# Tuning a minibinder against a Lysinibacillus post-transcriptional regulator

The starting design was an 87-residue minibinder, a long loop followed by two helices, set against a mostly helical surface of a post-transcriptional regulator from Lysinibacillus. All structures and binding outcomes here were computed, not measured.

Target sequence: MSVQHQQLFEKIRPAIDSKIAEFKYYQYDAITAEELWRYCVEKKWRKKNVEQLRLHEVIATVFAVSPSDIVSFNQVEFLQGDNWFEEGNTEELKILLGPVKTS

Starting binder: SNDSTLNLNFGAVALPKPANGKPLSEKNIKKAKKAAKKLYDLAEKLLKEEDDDDEDLDKIIKAFRKEGDKRIKRYEKRLKKLKKKKN

Backbone model:
Amino acid sequence: MSVQHQQLFEKIRPAIDSKIAEFKYYQYDAITAEELWRYCVEKKWRKKNVEQLRLHEVIATVFAVSPSDIVSFNQVEFLQGDNWFEEGNTEELKILLGPVKTS
Amino acid sequence: SNDSTLNLNFGAVALPKPANGKPLSEKNIKKAKKAAKKLYDLAEKLLKEEDDDDEDLDKIIKAFRKEGDKRIKRYEKRLKKLKKKKN
């Protein structure tokens, strides 16, 4: 699995997995460890140097995440990503101009 | 100088709301409570393994335990409310 700051992710993976298990009891069965981590990196630590965070700060952030926050973040990001009046087409242009899928 | 830098914002707050809007069963609340206990036990273990040289380690661990206790009490309060409604 390729994620940003993978060594840190793997170090705390047992705690992330326990958090994901808690989410499942609240019927958020589709949220993955990678999605939780991505939310932390892109939303919670957006303006921070993640590699300089202390371990307790990382763990506390993960513990504070609610599953509805991840769902809401994904929904808002999806709507903003369809935003044609900014650079919302950048990813579509990359698909048209960039590398093709190869097996 | 009270930079008790440990503003560990654990989202203070209410337990999560179920994804489908349906109330959690008593059994699932008990399981979620158990997962939360495990989560805080794992946090303490990880902190002791990584930050043994940290001058604030004891203070950090106490803060995590305090937040864990608060979360467990919220689950217990929820379970008590369910038992009263069943009667």

The binder's first helix spanned the site. Its Leu39, Tyr40, Ala43, Leu46 and Leu47 covered a hydrophobic patch that included target Ile12, Leu55, Ile59 and Phe63, while its Glu50 formed a salt bridge with target Lys11. From the second helix, Phe64 joined that patch and Tyr75 hydrogen-bonded to target Glu22 and Tyr26. The binder's loop made backbone hydrogen bonds to target Tyr26 and Tyr28.

Each step mutated the incumbent, the best binder so far, and was judged against it.

## Step 1: Isoleucine in place of Leu46

With isoleucine in place of Leu46, predicted binding was stronger, and this variant became the incumbent. The leucine, in the first helix, had touched target Ile12 and Ile59, whereas isoleucine kept only Ile12. Branching closer to the backbone may have fitted better, though the contacts alone did not explain the gain.

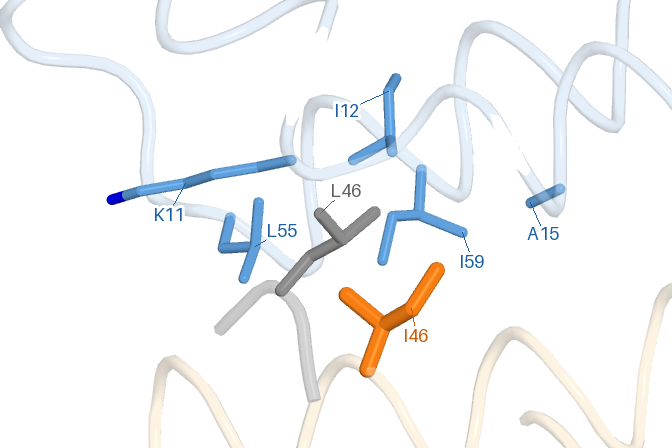
Binder Leu46 (gray) and its isoleucine replacement (orange), with target Ile12, Leu55 and Ile59 (blue). Each close-up shows one of several predicted models, with close polar atoms joined by dashes; the description keeps to bonds found in a majority of the models.

## Step 2: Arginine in place of Leu8, phenylalanine in place of Leu42

Arginine in place of Leu8 and phenylalanine in place of Leu42 left predicted affinity about the same, so the incumbent stayed. Loop position 8 lost its contact with target His56, while the ring on the first helix added target Ile12 to Pro14 and Ala15. Binder Phe10 also left target Ala60.

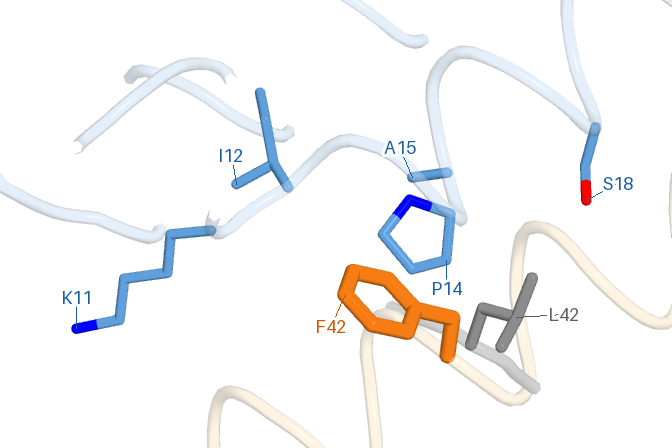
Phenylalanine in place of Leu42, with target Ile12, Pro14 and Ala15.

## Step 3: Tyrosine in place of Pro16, leucine in place of Lys17

Tyrosine in place of Pro16 with leucine in place of Lys17 was predicted to destabilize the complex greatly. Proline had rested on target Tyr26 and Pro67, and the lysine backbone had bonded to target Tyr28. The binder adopted a different pose in which neither new residue held a lasting contact. The pair may have reshaped the loop, and it was discarded.

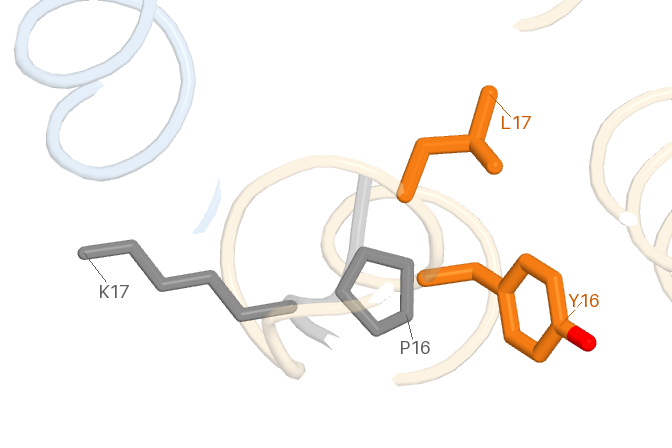
Tyrosine in place of Pro16 and leucine in place of Lys17, with the old binder overlaid on the new pose.

## Step 4: Arginine in place of Phe64 and Tyr75

With arginine in place of both Phe64 and Tyr75, predicted binding was far weaker. On the second helix, Phe64 had nestled against target His56, Ile59, Ala60 and Phe63, and Tyr75 had bonded to target Glu22 and Tyr26. The variant could not be placed reliably and was dropped. Flexible, charged chains probably substituted poorly for aromatic rings, but neither mutation was tested alone.

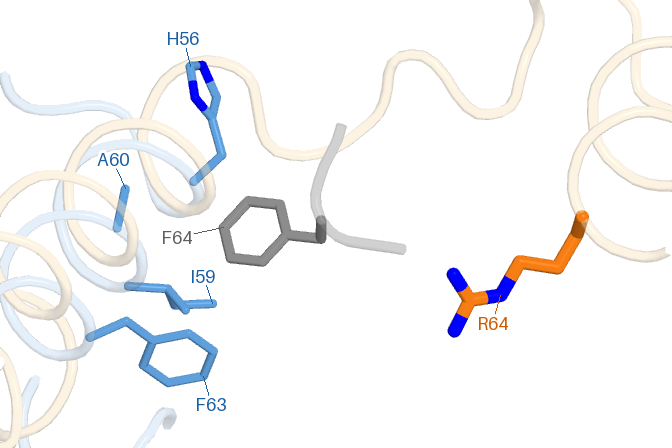
Arginine in place of Phe64, overlaid on the earlier pose, with target His56, Ile59, Ala60 and Phe63.

## Step 5: Phenylalanine in place of Leu42

Phenylalanine in place of Leu42, now alone, made no appreciable difference to predicted binding and was not kept. The ring again reached target Ile12, while binder Ile46 traded that residue for target Lys11 and Leu55. The added bulk seemed merely to redistribute packing.

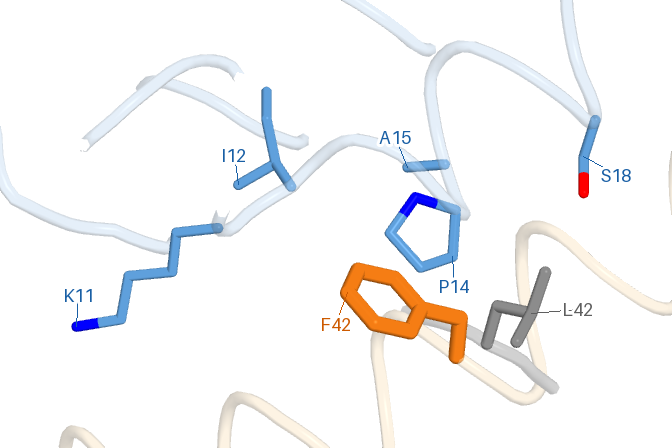
Phenylalanine in place of Leu42, beside target Lys11, Ile12, Pro14 and Ala15.

## Step 6: Leucine in place of Pro16

Predicted affinity held steady with leucine in place of Pro16, and the incumbent remained. This loop position lost its contacts with target Tyr26 and Pro67, suggesting that their loss was not enough to explain step 3.

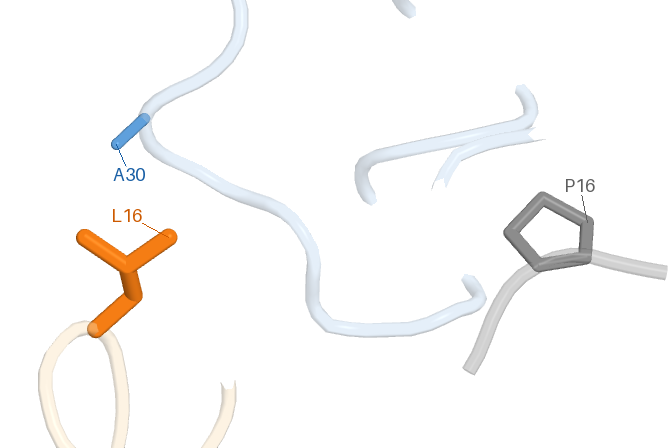
Leucine in place of Pro16 near target Ala30, with the old binder overlaid on the new pose.

## Step 7: Methionine in place of Lys31

Methionine in place of Lys31 was predicted to neither stabilize nor destabilize the complex, so lysine stayed. Both side chains, early in the first helix, lay against target Tyr25. That ring probably needed a nonpolar stretch of side chain more than a charge.

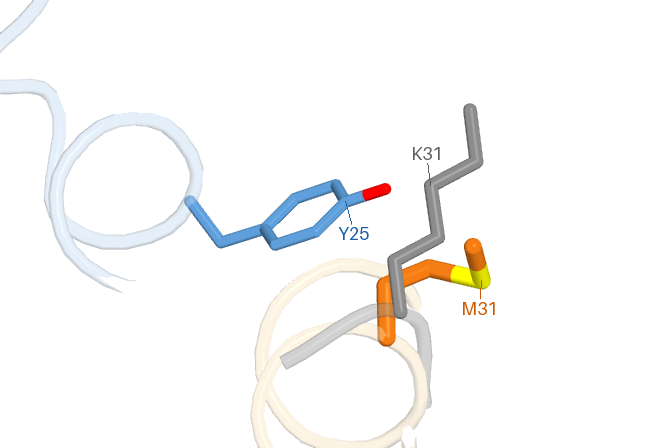
Methionine in place of Lys31, with target Tyr25.

## Step 8: Proline in place of Arg78

Proline in place of Arg78 left predicted binding essentially unchanged and was set aside. Arginine had only grazed target Tyr26, and proline made no persistent contact. Proline usually disrupts helices, but this position late in the second helix may have been peripheral enough to tolerate it.

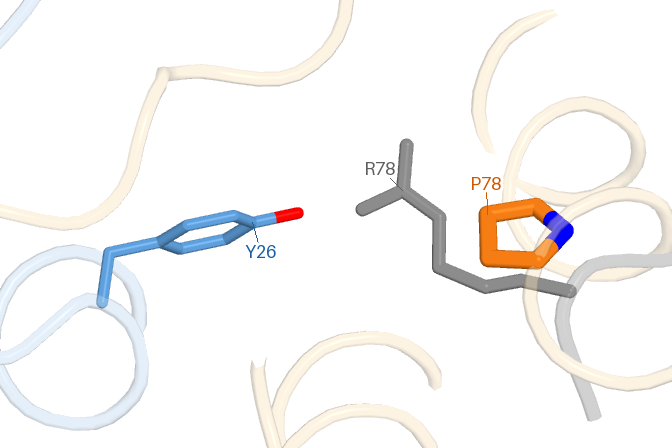
Proline in place of Arg78, with target Tyr26.

## Step 9: Serine in place of Asn20, tryptophan in place of Leu24

Serine in place of Asn20 plus tryptophan in place of Leu24 gave similar predicted affinity, and the incumbent stood. In the loop, serine hydrogen-bonded to target Gln27, which asparagine had leaned on, and tryptophan took over the contact with target Tyr26. The backbone bond from binder Lys17 to target Tyr28 disappeared, so gains and losses may have balanced.

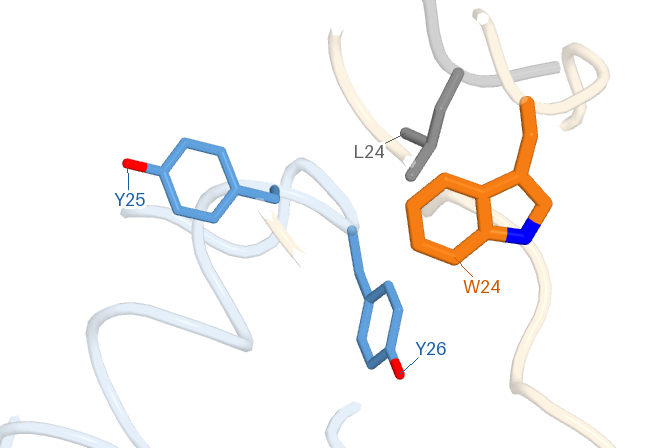
Tryptophan in place of Leu24, with target Tyr25 and Tyr26.

## Step 10: Tryptophan in place of Phe10, serine in place of Asn20

With tryptophan in place of Phe10 and serine in place of Asn20, predicted affinity was much lower, and both loop mutations were dropped. Phenylalanine had sat on target Ala60, but tryptophan only brushed target Phe63, and serine scarcely reached target Gln27. The pose shifted, and binder Ala19 lost its backbone bond to target Tyr26. Either mutation could have contributed.

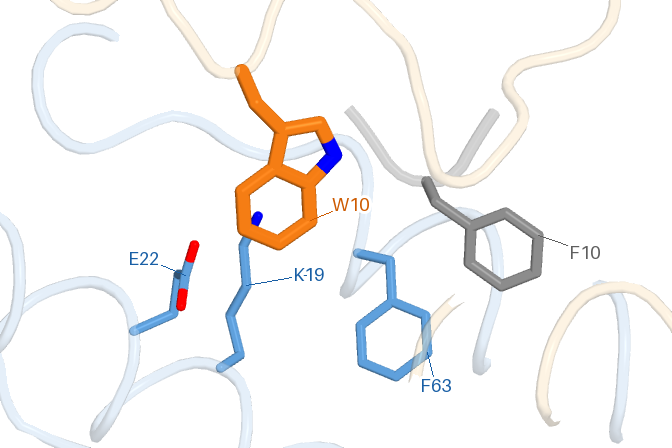
Tryptophan in place of Phe10 near target Lys19, Glu22 and Phe63, with the old binder overlaid on the new pose.

## Step 11: Serine in place of Ala32

Serine in place of Ala32 had little effect on predicted binding and was not adopted. Alanine, on the first helix, had met target Tyr25, while serine skimmed target Glu22, Tyr25 and Tyr26. Its hydroxyl apparently found no useful partner.

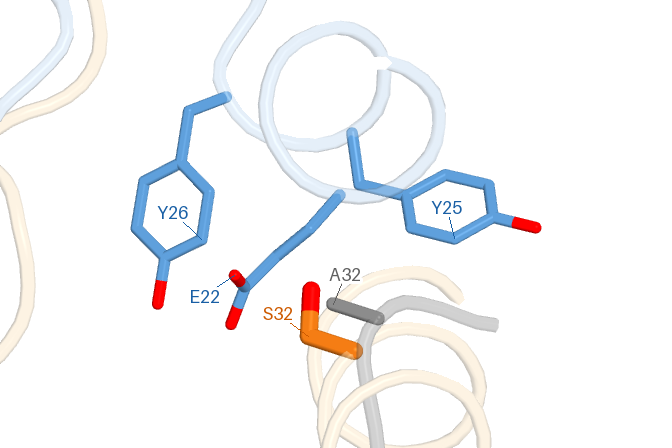
Serine in place of Ala32, with target Glu22, Tyr25 and Tyr26.

## Step 12: Leucine in place of Ile60, valine in place of Arg71

Leucine in place of Ile60 and valine in place of Arg71, both in the second helix, left the predicted stability of the complex about level. Leucine preserved the contact with target His56. Valine gave up a salt bridge to target Glu22 but also removed a positive charge near target Lys19, plausibly a fair exchange. The incumbent stayed.

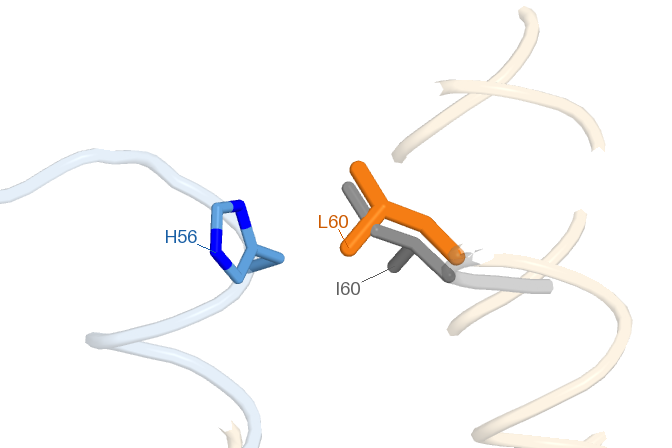
Leucine in place of Ile60, with target His56.

## Step 13: Phenylalanine in place of Lys17, methionine in place of Ala19

Phenylalanine in place of Lys17 with methionine in place of Ala19 roughly matched the incumbent in predicted affinity and did not replace it. The hydrogen bonds to target Tyr28 and Tyr26 survived, as did packing against target Gln27 and Tyr28. Those bonds used the loop's backbone, which probably explained the tolerance.

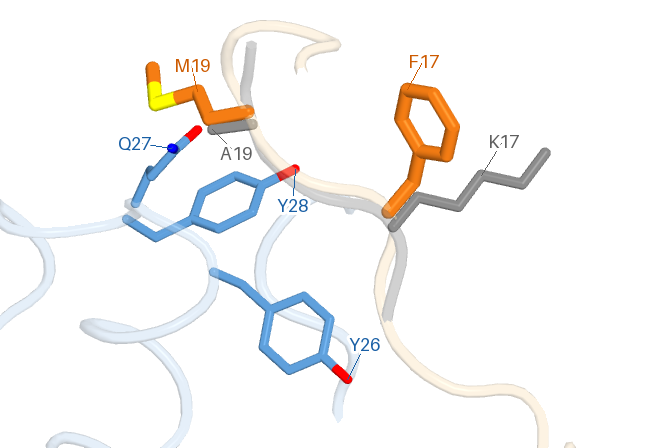
Phenylalanine in place of Lys17 and methionine in place of Ala19, with target Tyr26, Gln27 and Tyr28.

## Step 14: Leucine in place of Ile60

On its own, leucine in place of Ile60 was predicted to destabilize the complex severely and was rejected. Leucine reached target Leu55 and Ile59 as well as His56, but the pose shifted, and the first helix lost contacts with target Ala15, Glu22 and Tyr25. Local packing may have come at the expense of overall fit. The same mutation had been tolerated alongside Val71, so its effect appeared to depend on context.

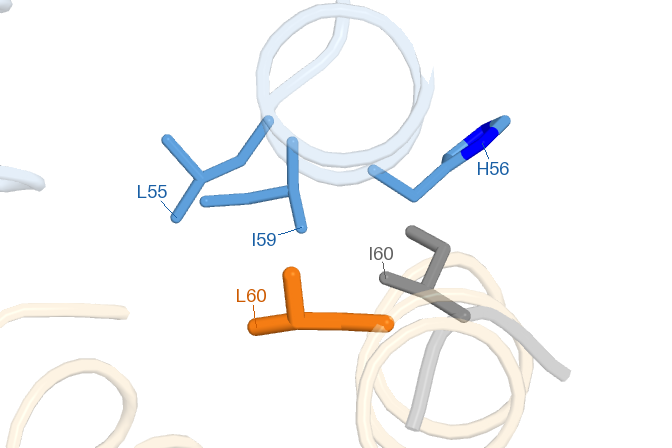
Leucine in place of Ile60 near target Leu55, His56 and Ile59, with the old binder overlaid on the new pose.

## Step 15: Tyrosine in place of Leu24

Predicted binding was much the same with tyrosine in place of Leu24, so leucine remained. Like leucine and tryptophan, tyrosine lay against target Tyr26. An aromatic ring seemed to offer no advantage at this loop position.

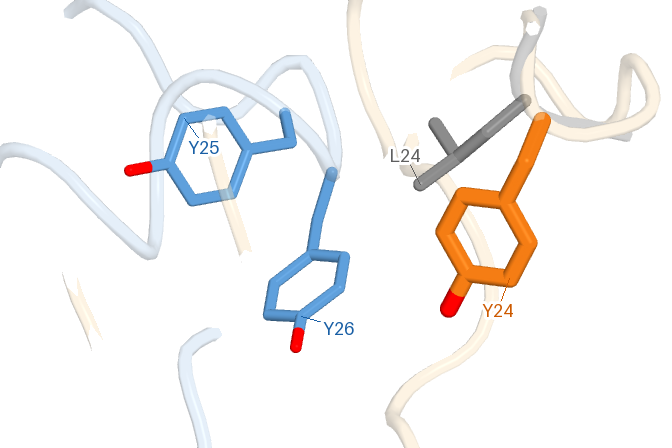
Tyrosine in place of Leu24, with target Tyr25 and Tyr26.

## Step 16: Serine in place of Asn20

Serine in place of Asn20 alone made predicted binding far weaker and was discarded. Serine hydrogen-bonded to target Gln27, where asparagine had packed, but binder Ala32, Ile46 and Phe64 lost contact with target Tyr25, Ile12 and Ala60, respectively. The local contacts explained neither these distant losses nor why serine had been tolerated alongside Trp24.

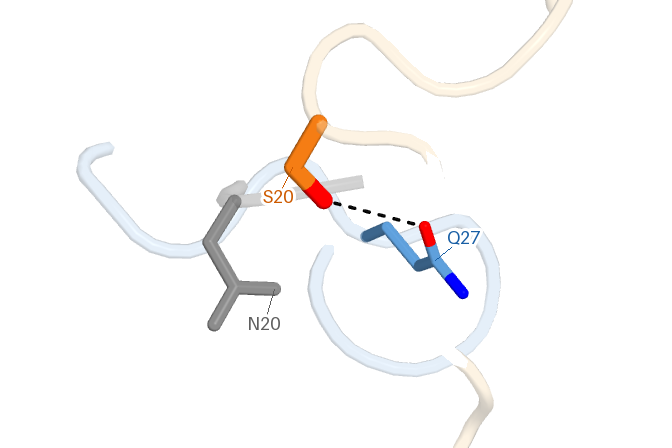
Serine in place of Asn20 near target Gln27, with the old binder overlaid on the new pose.

## Step 17: Methionine in place of Leu39, valine in place of Arg71

With methionine in place of Leu39 and valine in place of Arg71, predicted affinity was higher, and both joined Ile46 in the new incumbent. Methionine, in the first helix, retained contacts with target Ser18, Lys19 and Phe63 but lost Ala15. Valine again removed both the attraction to target Glu22 and the likely repulsion from Lys19. A flexible side chain and less positive charge may together have suited this area, but neither mutation could be credited separately.

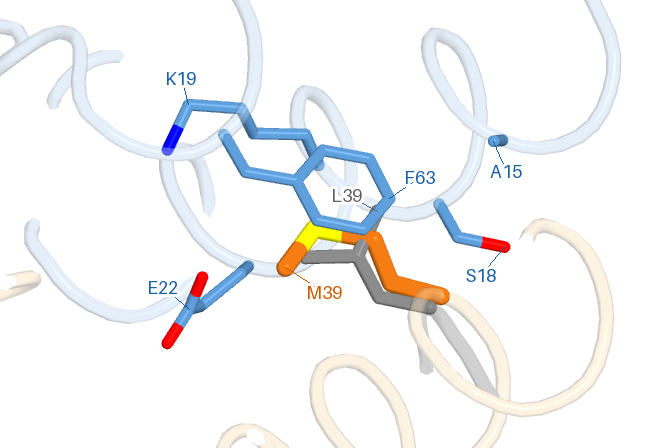
Methionine in place of Leu39, with target Ala15, Ser18, Lys19 and Phe63.

## Step 18: Aspartate in place of Glu50

Aspartate in place of Glu50 hardly altered predicted binding and was not carried forward. The shorter acid, late in the first helix, still touched target Leu55 but lost its packing and salt bridge with target Lys11. That ion pair presumably contributed little.

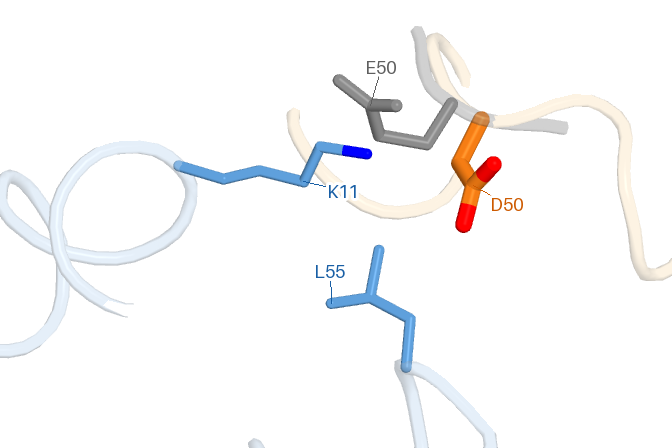
Aspartate in place of Glu50, with target Lys11 and Leu55.

## Step 19: Lysine in place of Gly11, serine in place of Ala36

Lysine in place of Gly11 and serine in place of Ala36 gave comparable predicted affinity, leaving the incumbent in place. Loop position 11 had no consistent target contact before or after, and position 36 in the first helix only grazed target Glu22 in either form.

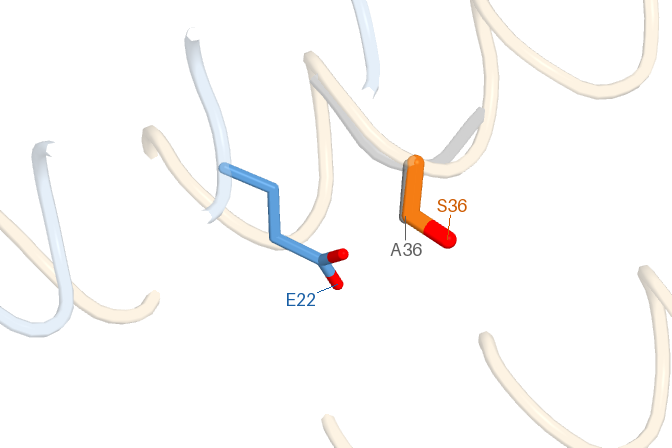
Serine in place of Ala36, with target Glu22.

## The resulting design

The best design carried methionine in place of Leu39, isoleucine in place of Leu46 and valine in place of Arg71. Its predicted binding was far stronger than that of the starting design, and its interface was modelled with confidence.

Final binder: SNDSTLNLNFGAVALPKPANGKPLSEKNIKKAKKAAKKMYDLAEKILKEEDDDDEDLDKIIKAFRKEGDKVIKRYEKRLKKLKKKKN

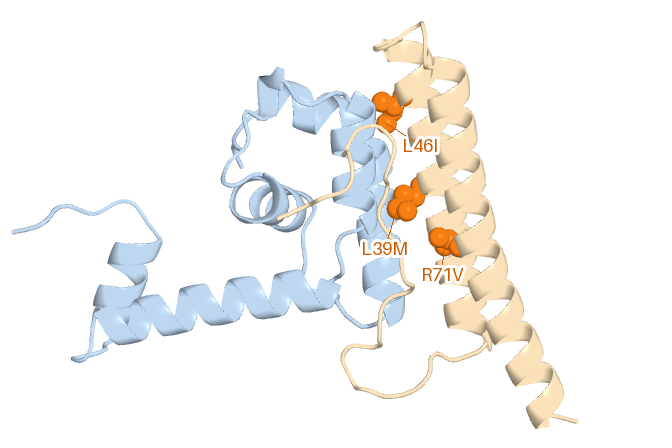
The final complex, with the target pale blue, the binder pale orange and the mutated side chains as orange spheres.

## What this target wants from a binder

The predictions favored nonpolar coverage of target Ile12, Leu55, Ile59 and Phe63. The binder supplied it through flexible Met39, small Ala43, branched Ile46 and Leu47, and aromatic Tyr40 and Phe64. Around target Glu22 and Tyr26, the favored design kept binder Tyr75, with a ring for packing and a hydroxyl for hydrogen bonding. The loop held target Tyr26 and Tyr28 through backbone bonds from positions 19 and 17, where side chains could vary.

Salt bridges from binder positions 50 and 71 appeared dispensable, and rings at 24 and 42 brought no predicted gain. The predictions argued against replacing Phe64 and Tyr75 together with arginine, and against the loop mutation pairs that moved the pose. They also favored keeping binder Asn20 and Ile60, where even modest substitutions, made alone, sharply lowered predicted affinity.